Biochemist: The target is a flavin reductase like domain-containing protein from Woeseia sp., with this sequence: MSKIIATNSMTDTKLLRKYLGKWATGVAVVTCRDNDGLLYGRTINSFSSVSLDPPLVLWSLSKEANSLSVFLDTKYFAINVLSTSQQSIIRHFSSNNHKQFNNIEYTLSSNNNPILIDNLATFQCKAHDVYSCGDHFIIIGEVTRFATTEQTPLIFFNSSYSEVVT

The starting design is an 88-residue minibinder: DRELFYSFLRQYFGNEEFDQAVLRQLRAMRDLSPAERREFYREFRREYERLKAELAASGASEEEIAARARERYLEFAREFLRRVAARR

In silico complex, binder last:
Amino acid sequence: MSKIIATNSMTDTKLLRKYLGKWATGVAVVTCRDNDGLLYGRTINSFSSVSLDPPLVLWSLSKEANSLSVFLDTKYFAINVLSTSQQSIIRHFSSNNHKQFNNIEYTLSSNNNPILIDNLATFQCKAHDVYSCGDHFIIIGEVTRFATTEQTPLIFFNSSYSEVVT
Amino acid sequence: DRELFYSFLRQYFGNEEFDQAVLRQLRAMRDLSPAERREFYREFRREYERLKAELAASGASEEEIAARARERYLEFAREFLRRVAARR
């Protein structure tokens, strides 16, 4: 028997997050570079397509995020859609430590943003727009370059990382 | 970091002040050089202290001061950008 929970109970945000986890997603790391040359990355599962023409994508960023100001200030960022071979990388982007890129292989885009090695897909973006939405910002990027590989996608479901069996 | 506009403005604004107008203005400021950013931060800090003193003397709440600081930021940032453009 399914349990129905009404959102008029404002104390159930943890349960809402758990139930949102029933929507299986890919996993990505958004990467950028600040004005001092320091590299940043943030693991997300909020990536979505928005438009093909113009080519737009979105992701959301918590207003409590430690690197929030960097991602709001940057002119360019990259979406690194993760493959299963990259699951261990997630630990490096779960902190606000600017040494996140130590022992991580990456290249640099033409805008000097880090591009991780072994990505399933890469979307290089110019910052397009930002919208304030509750406890998050929605960040819109215009895709200027994109690439893909034959890697297996890393999946997030039920608050856990998994993979597709083929 | 003090050189990033969002971090700088958080010293004066709460989440309520980061509406679409502020976010649009923040993006308009992104092309300023490091030296121009530092100049802006020094000048806006002075503007804020003048505004805060004036409003506190008239009995304004912290909430009112933040709302008025938001309006002053939008005016001051636009004036600053015009001044920078005139130098070029």
């Amino acid at each position: 028997m399914s349990k129905i929970i009404a959102t008029n109970s404002m104390t159930d945000t943890k349960l809402l997050r758990k139930y949102l986890g029933k929507w299986a997603t890919g996993v990505a790391v958004v990467t950028c570079r600040d004005n001092d040359g320091l590299l940043y990355g943030r693991t997300i599962n909020s990536f979505s397509s928005v438009s093909l023409d113009p080519p737009l994508v979105l992701w959301s960023l918590s207003k409590e995020a430690n690197s929030l100001s960097v991602f709001l200030d940057t002119k360019y960022f990259a979406i690194n859609v993760l493959s299963t071979s990259q699951q261990s990388i997630i630990r490096h982007f779960s902190s606000n430590n600017h040494k996140q890129f130590n022992n991580i292989e990456y290249t640099l885009s033409s805008n000097n943003n880090p591009i991780l090695i072994d990505n399933l897909a890469t979307f290089q973006c110019k910052a397009h727009d930002v919208y304030s939405c509750g406890d998050h910002f929605i960040i819109i990027g215009e895709v200027t370059r994109f690439a893909t590989t034959e890697q297996t996608p890393l999946i997030f479901f039920n608050s856990s990382y998994s993979e597709v069996v083929t | 970091d003090r050189e990033l506009f969002y971090s700088f403005l958080r010293q004066y604004f709460g989440n309520e002040e980061f509406d679409q107008a502020v976010l649009r203005q923040l993006r308009a400021m992104r092309d300023l050089s490091p030296a121009e950013r530092r100049e802006f931060y020094r000048e806006f800090r002075r503007e804020y202290e003048r505004l805060k003193a004036e409003l506190a003397a008239s009995g304004a709440s912290e909430e009112e001061i933040a709302a008025r600081a938001r309006e002053r930021y939008l005016e001051f940032a636009r004036e600053f950008l015009r001044r920078v453009a005139a130098r070029r």

How does it sit on the target?

Structural biologist: It has four helices, but no dependable placement on the target. Every structure and binding effect we discuss is a computational prediction, and none is a laboratory measurement.

Biochemist: What happens to binding when the binder carries Gln20Val?

Structural biologist: It is predicted to deteriorate. A polar side chain in helix 2 becomes a branched hydrophobic one, but neither version docks convincingly, so no contact explains the loss.

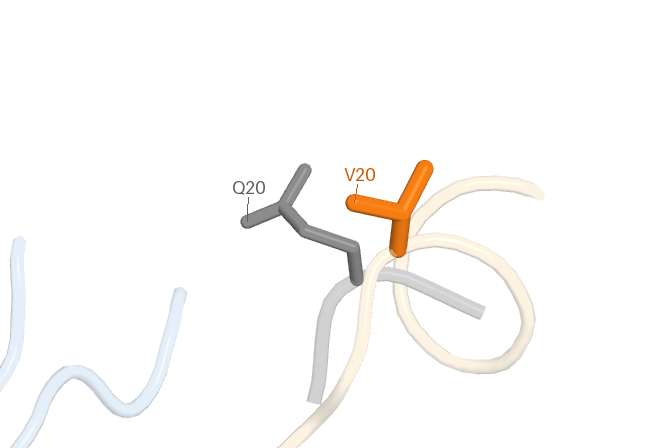
Gln20Val, with no target residue near enough to draw; close-ups show old side chains in gray, new ones in orange and target residues in blue. These views use one predicted model apiece and draw its polar contacts as dashes; the text follows the consensus of the predictions, so the two can differ.

Biochemist: Is a Tyr6Ser candidate predicted to bind less well than the parent sequence?

Structural biologist: Yes, weaker binding is predicted. Helix 1 gives up an aromatic ring, and the placement stays uncertain.

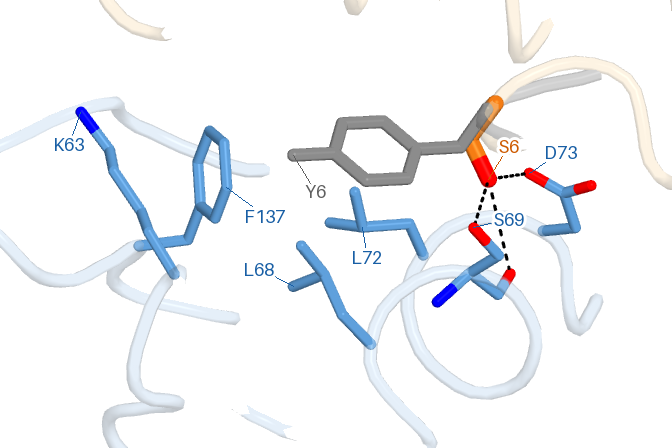
Tyr6Ser, with target residues including Leu68, Ser69 and Asp73.

Biochemist: Would you expect Ser7Glu, Glu47Leu and Phe76Trp together to loosen the binder's hold?

Structural biologist: Yes, it is predicted to loosen. The edits span helices 1, 3 and 4, and their effects cannot be separated.

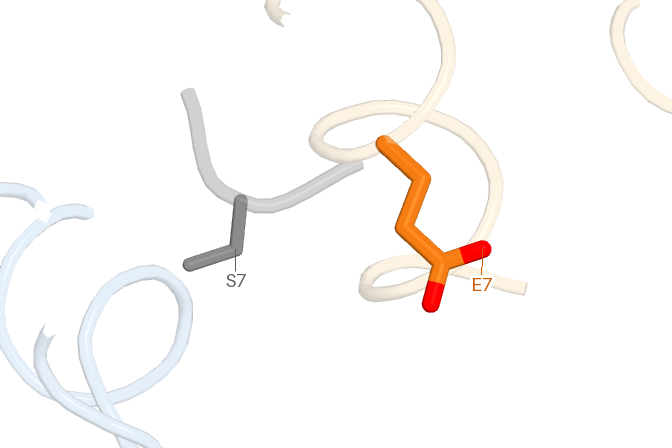
Ser7Glu, with no target residue within drawing range.

Biochemist: Does Glu47Phe with Ala60Gly do anything to binding?

Structural biologist: Not really, the pair is predicted to be about neutral. A ring in helix 3 and a more flexible loop residue leave the docking unresolved, so we keep the parent sequence.

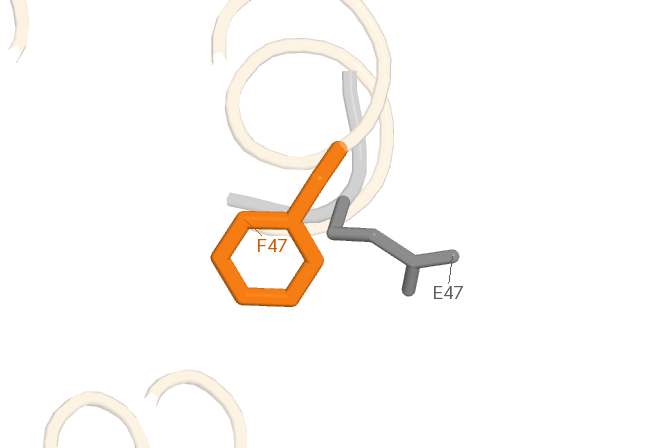
Glu47Phe, with no target residue close enough to show.

Biochemist: Is Phe5Glu with Gln20Ile expected to enhance or reduce affinity?

Structural biologist: It is expected to reduce it. Again a branched hydrophobe replaces Gln20, but helix 1 also trades a ring for a charge, and there are no trustworthy contacts to consult.

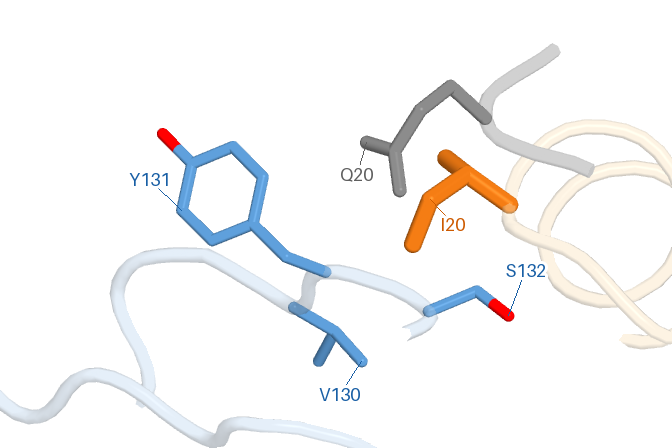
Gln20Ile, with target Val130, Tyr131 and Ser132.

Biochemist: What happens with Leu4Lys, Gln20Arg and Arg30Asn?

Structural biologist: Predicted binding deteriorates. These edits redistribute positive charge over the first two helices without settling the binder anywhere.

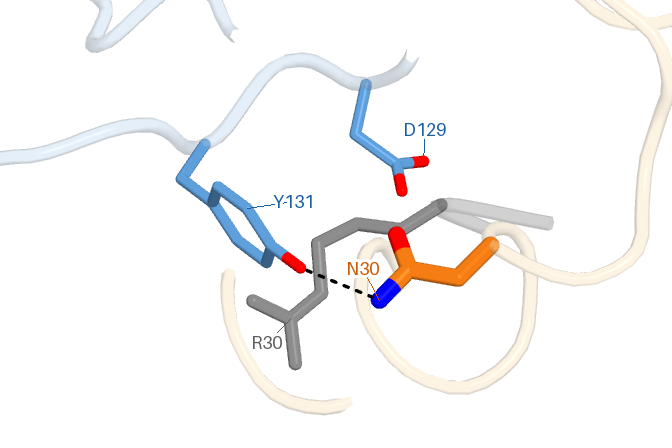
Arg30Asn, with target Asp129 and Tyr131.

Biochemist: Is the Arg37Leu candidate expected to bind less well than the parent sequence?

Structural biologist: Yes, weaker binding is expected. Helix 3 loses a positive charge, though with no reliable pose I cannot name a partner for it.

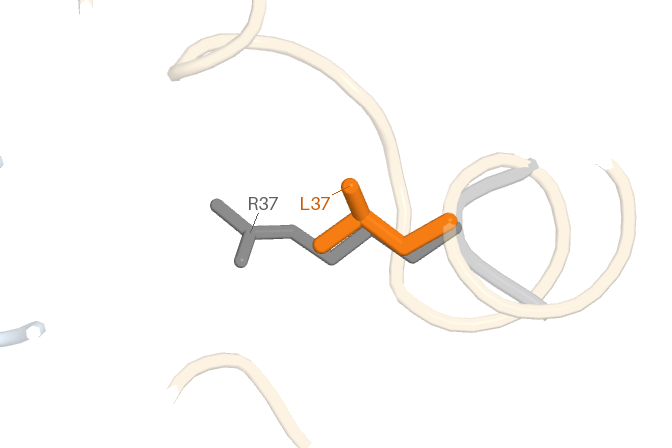
Arg37Leu, with no target residue near enough to appear.

Biochemist: Would you expect Tyr6Lys to loosen the hold?

Structural biologist: Yes, the modelled hold loosens. Like serine, lysine fares worse than tyrosine here, with no clear structural explanation. The starting design remains the parent sequence.

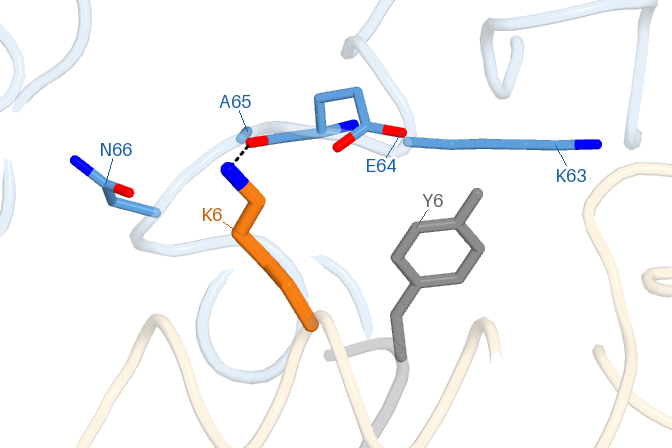
Tyr6Lys, with target Lys63, Glu64, Ala65 and Asn66.

Biochemist: Do Arg2Lys, Leu23Ala and Leu32Phe together do anything to binding?

Structural biologist: Yes, they are predicted to strengthen it, and a defined pose emerges. Binder Lys2 in helix 1 forms a salt bridge with target Asp36, while Ala23 in helix 2 rests against target Val130 and Phe137. Phe32, in a loop, makes no lasting contact. A small side chain at 23 may let the helix approach that hydrophobic surface, although this candidate alone cannot assign credit. All three edits carry forward.

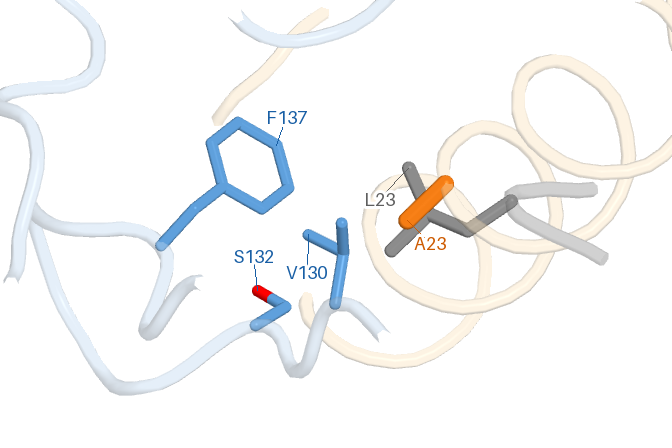
Leu23Ala, with target Val130, Ser132 and Phe137.

Biochemist: Is the combination of Tyr6Phe, Asp31Tyr and Tyr41Lys expected to enhance or reduce affinity?

Structural biologist: It is expected to reduce it sharply, and the pose becomes unreliable. In the parent sequence, Tyr6 lies against target Ser69, Asp31 pairs with target Lys75, and Tyr41 grazes target Asp73. Losing Asp31's charge or Tyr6's hydroxyl could matter, but no edit is isolated.

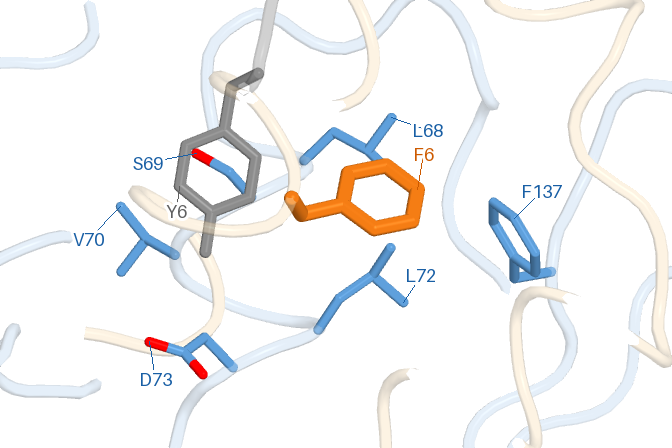
Tyr6Phe, with target residues including Ser69, Val70 and Asp73.

Biochemist: What happens when the binder carries Leu26Phe?

Structural biologist: Binding is predicted to improve. Both side chains reach from helix 2 to the target's helical Leu72, so the partner is unchanged. The broader ring presumably covers that hydrophobic side chain better. Phe26 joins the parent sequence.

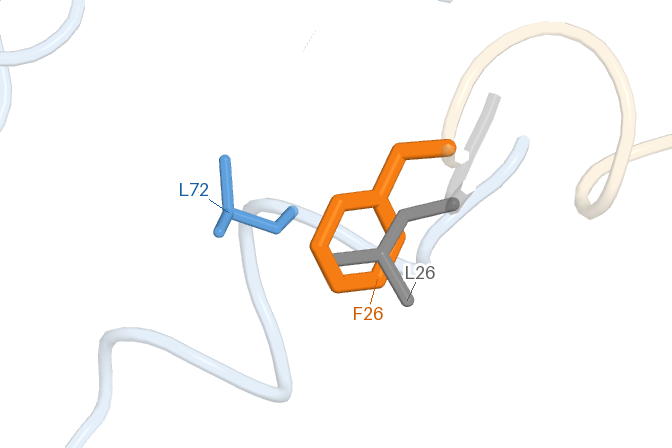
Leu26Phe, with target Leu72.

Biochemist: Is the reversion Ala23Leu predicted to bind less well than the parent sequence?

Structural biologist: Yes, the prediction is for weaker binding. Leucine still meets target Val130 and Phe137, but the binder shifts. Its Lys2 gains contact with target Ser69, Val70 and Asp73, while its Phe13 leaves target Leu68 and Phe137, and its Glu16 loses a hydrogen bond to target Ser132. The extra bulk seems to push the binder out of place.

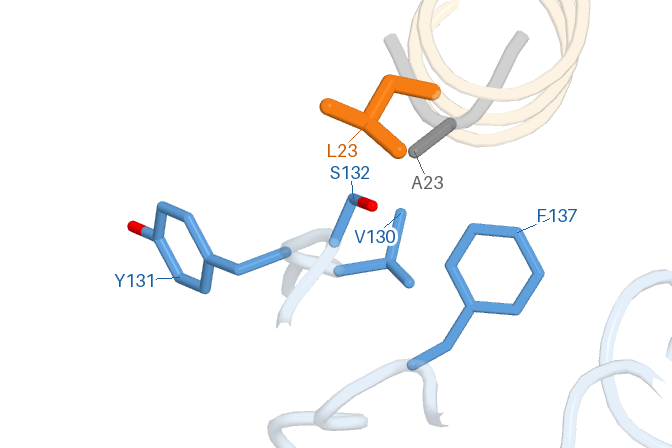
Ala23Leu, with target Val130, Tyr131, Ser132 and Phe137.

Biochemist: Would you expect Ala23Met to loosen the hold?

Structural biologist: Yes, it is predicted to loosen greatly. Alanine's fit against target Val130 and Phe137 gives way to no credible pose. Even a flexible hydrophobe seems too large here, so alanine stays.

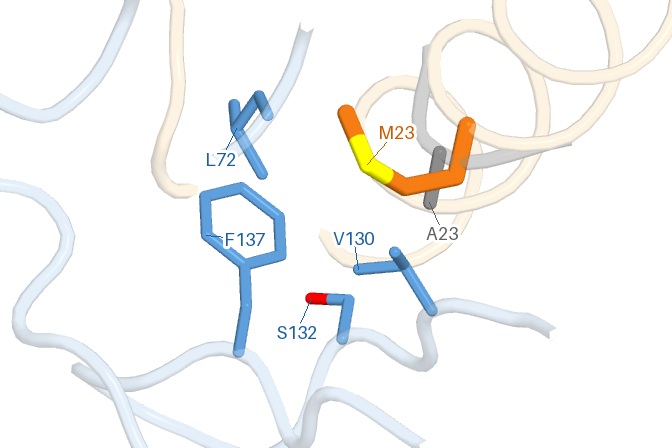
Ala23Met, with target Leu72, Val130, Ser132 and Phe137.

Biochemist: Does Arg10Leu do anything to binding?

Structural biologist: Yes, it weakens it in the prediction. Arg10, in helix 1, only brushes target Ala65, Asn66 and Leu68. Leucine instead leans on target Lys63 and Phe137, while binder Arg30 loses contact with target Ala127. The new packing apparently does not make up for that, and leucine cannot offer the nearby target loop a side-chain hydrogen bond.

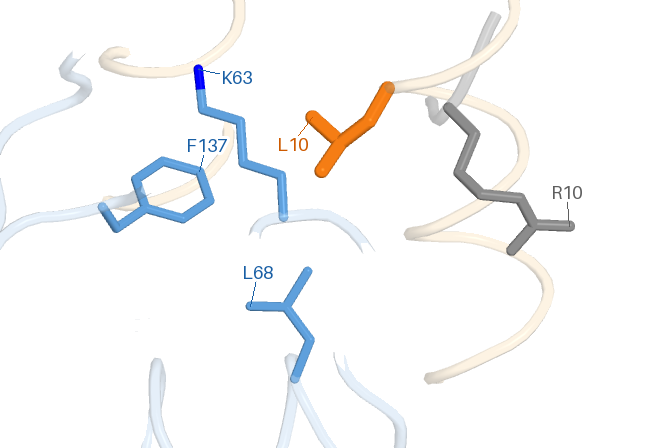
Arg10Leu, with target Lys63, Leu68 and Phe137.

Biochemist: Is Phe13Tyr expected to enhance or reduce affinity?

Structural biologist: It is expected to enhance it greatly. The ring, in the loop after helix 1, keeps its contacts with target Leu68 and Phe137 and now reaches Leu72. It also gains a hydrogen bond to target Ser69, while binder Arg30 settles against target Asp73 and Thr74. Tyrosine likely suits this spot because its ring covers the hydrophobic patch while its hydroxyl finds a polar partner. This becomes the parent sequence.

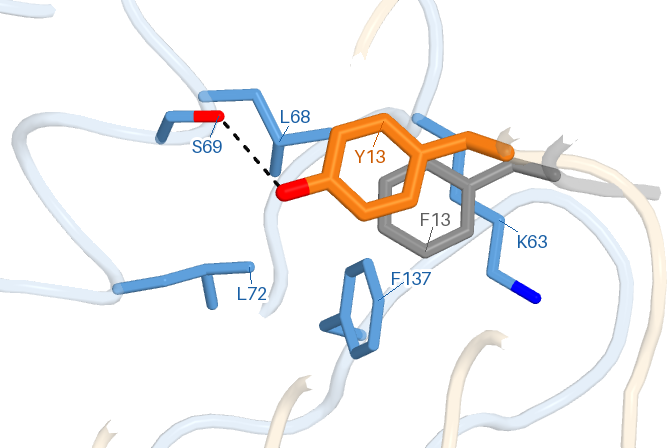
Phe13Tyr, with target residues including Leu68, Ser69, Leu72 and Phe137.

Biochemist: What happens with Arg10Gln and Arg24Glu together?

Structural biologist: Predicted binding improves. Where Arg10 just skims target Asn66, glutamine hydrogen-bonds to the backbone of target Lys63 and Ala65. An amide suits a loop with exposed backbone groups. Position 24, in helix 2, has no consistent target contact before or after, but its charge reversal could still contribute. Both edits are kept.

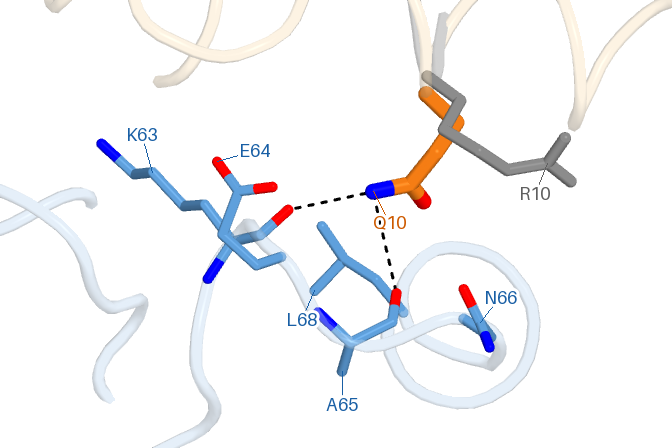
Arg10Gln, with target residues including Lys63, Ala65 and Asn66.

Biochemist: Is a candidate with Lys2Arg and Gln10Gly expected to bind less well than the parent sequence?

Structural biologist: Yes, weaker binding is predicted. Arginine preserves lysine's salt bridges to target Asp34 and Asp36 and adds packing against Asp34. Glycine gives up glutamine's hydrogen bonds to the target loop and tends to destabilize helices. That makes it the likelier cause, though the edits are not separated.

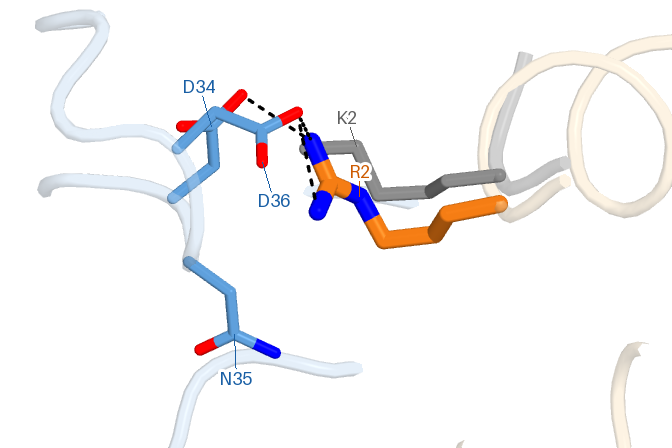
Lys2Arg, with target Asp34, Asn35 and Asp36.

Biochemist: Would you expect Arg37Tyr to loosen the hold?

Structural biologist: Yes, a severe loosening is predicted. Arg37 lies against target Asn35 and forms a salt bridge with target Asp73; with tyrosine, the binder has no dependable placement. Leucine also fares worse here, in the starting design, which suggests the long, positive side chain matters. Arginine stays.

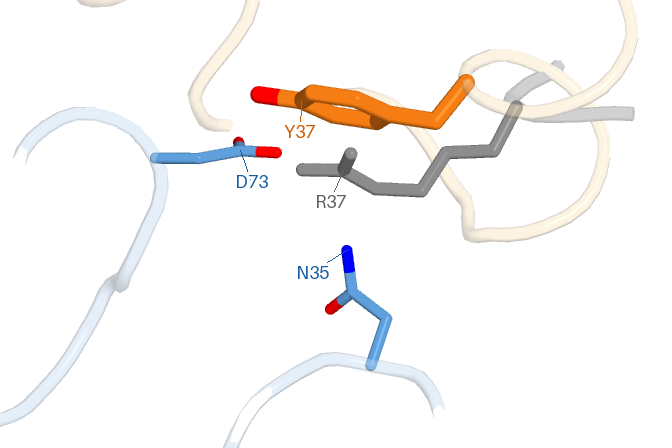
Arg37Tyr, with target Asn35 and Asp73.

Biochemist: Which design comes out best overall?

Structural biologist: The one carrying Arg2Lys, Arg10Gln, Phe13Tyr, Leu23Ala, Arg24Glu, Leu26Phe and Leu32Phe. It has a confidently modelled interface and is predicted to bind far better than the start. Its sequence is: DKELFYSFLQQYYGNEEFDQAVAEQFRAMRDFSPAERREFYREFRREYERLKAELAASGASEEEIAARARERYLEFAREFLRRVAARR

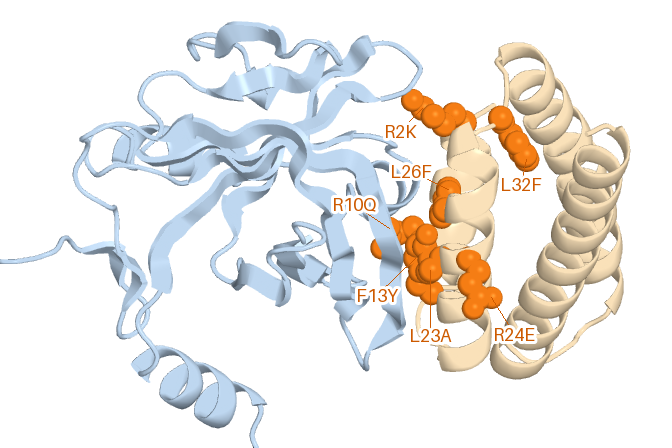
The final complex, with the target in pale blue, the binder in pale orange and side chains that differ from the start as orange spheres.

Biochemist: What does this target want from a binder?

Structural biologist: The predictions favor closely fitted cover for its hydrophobic patch of Leu68, Leu72, Val130 and Phe137. On the binder, that means tyrosine at 13, which also hydrogen-bonds to target Ser69, phenylalanine at 26 and a small alanine at 23.

Around that patch, they favor complementary polar groups. Binder Lys2 pairs with target Asp34 and Asp36, Tyr6 and Arg37 engage target Asp73, and Gln10 meets the backbone of the target's Lys63 loop. Along helix 2, acidic Glu16 and Asp19 pair with target Lys63, Asp31 with target Lys75, and basic Arg27 with target Asp129. Binder Gln20 and Arg30 hydrogen-bond to the target backbone. Several of these roles rest on the modelled contacts alone, without an isolating edit.

The predictions argue against leucine or methionine at 23, leucine and probably glycine at 10, serine or lysine at 6, and valine at 20. They also disfavor trading the positive charge at 37 for leucine or tyrosine.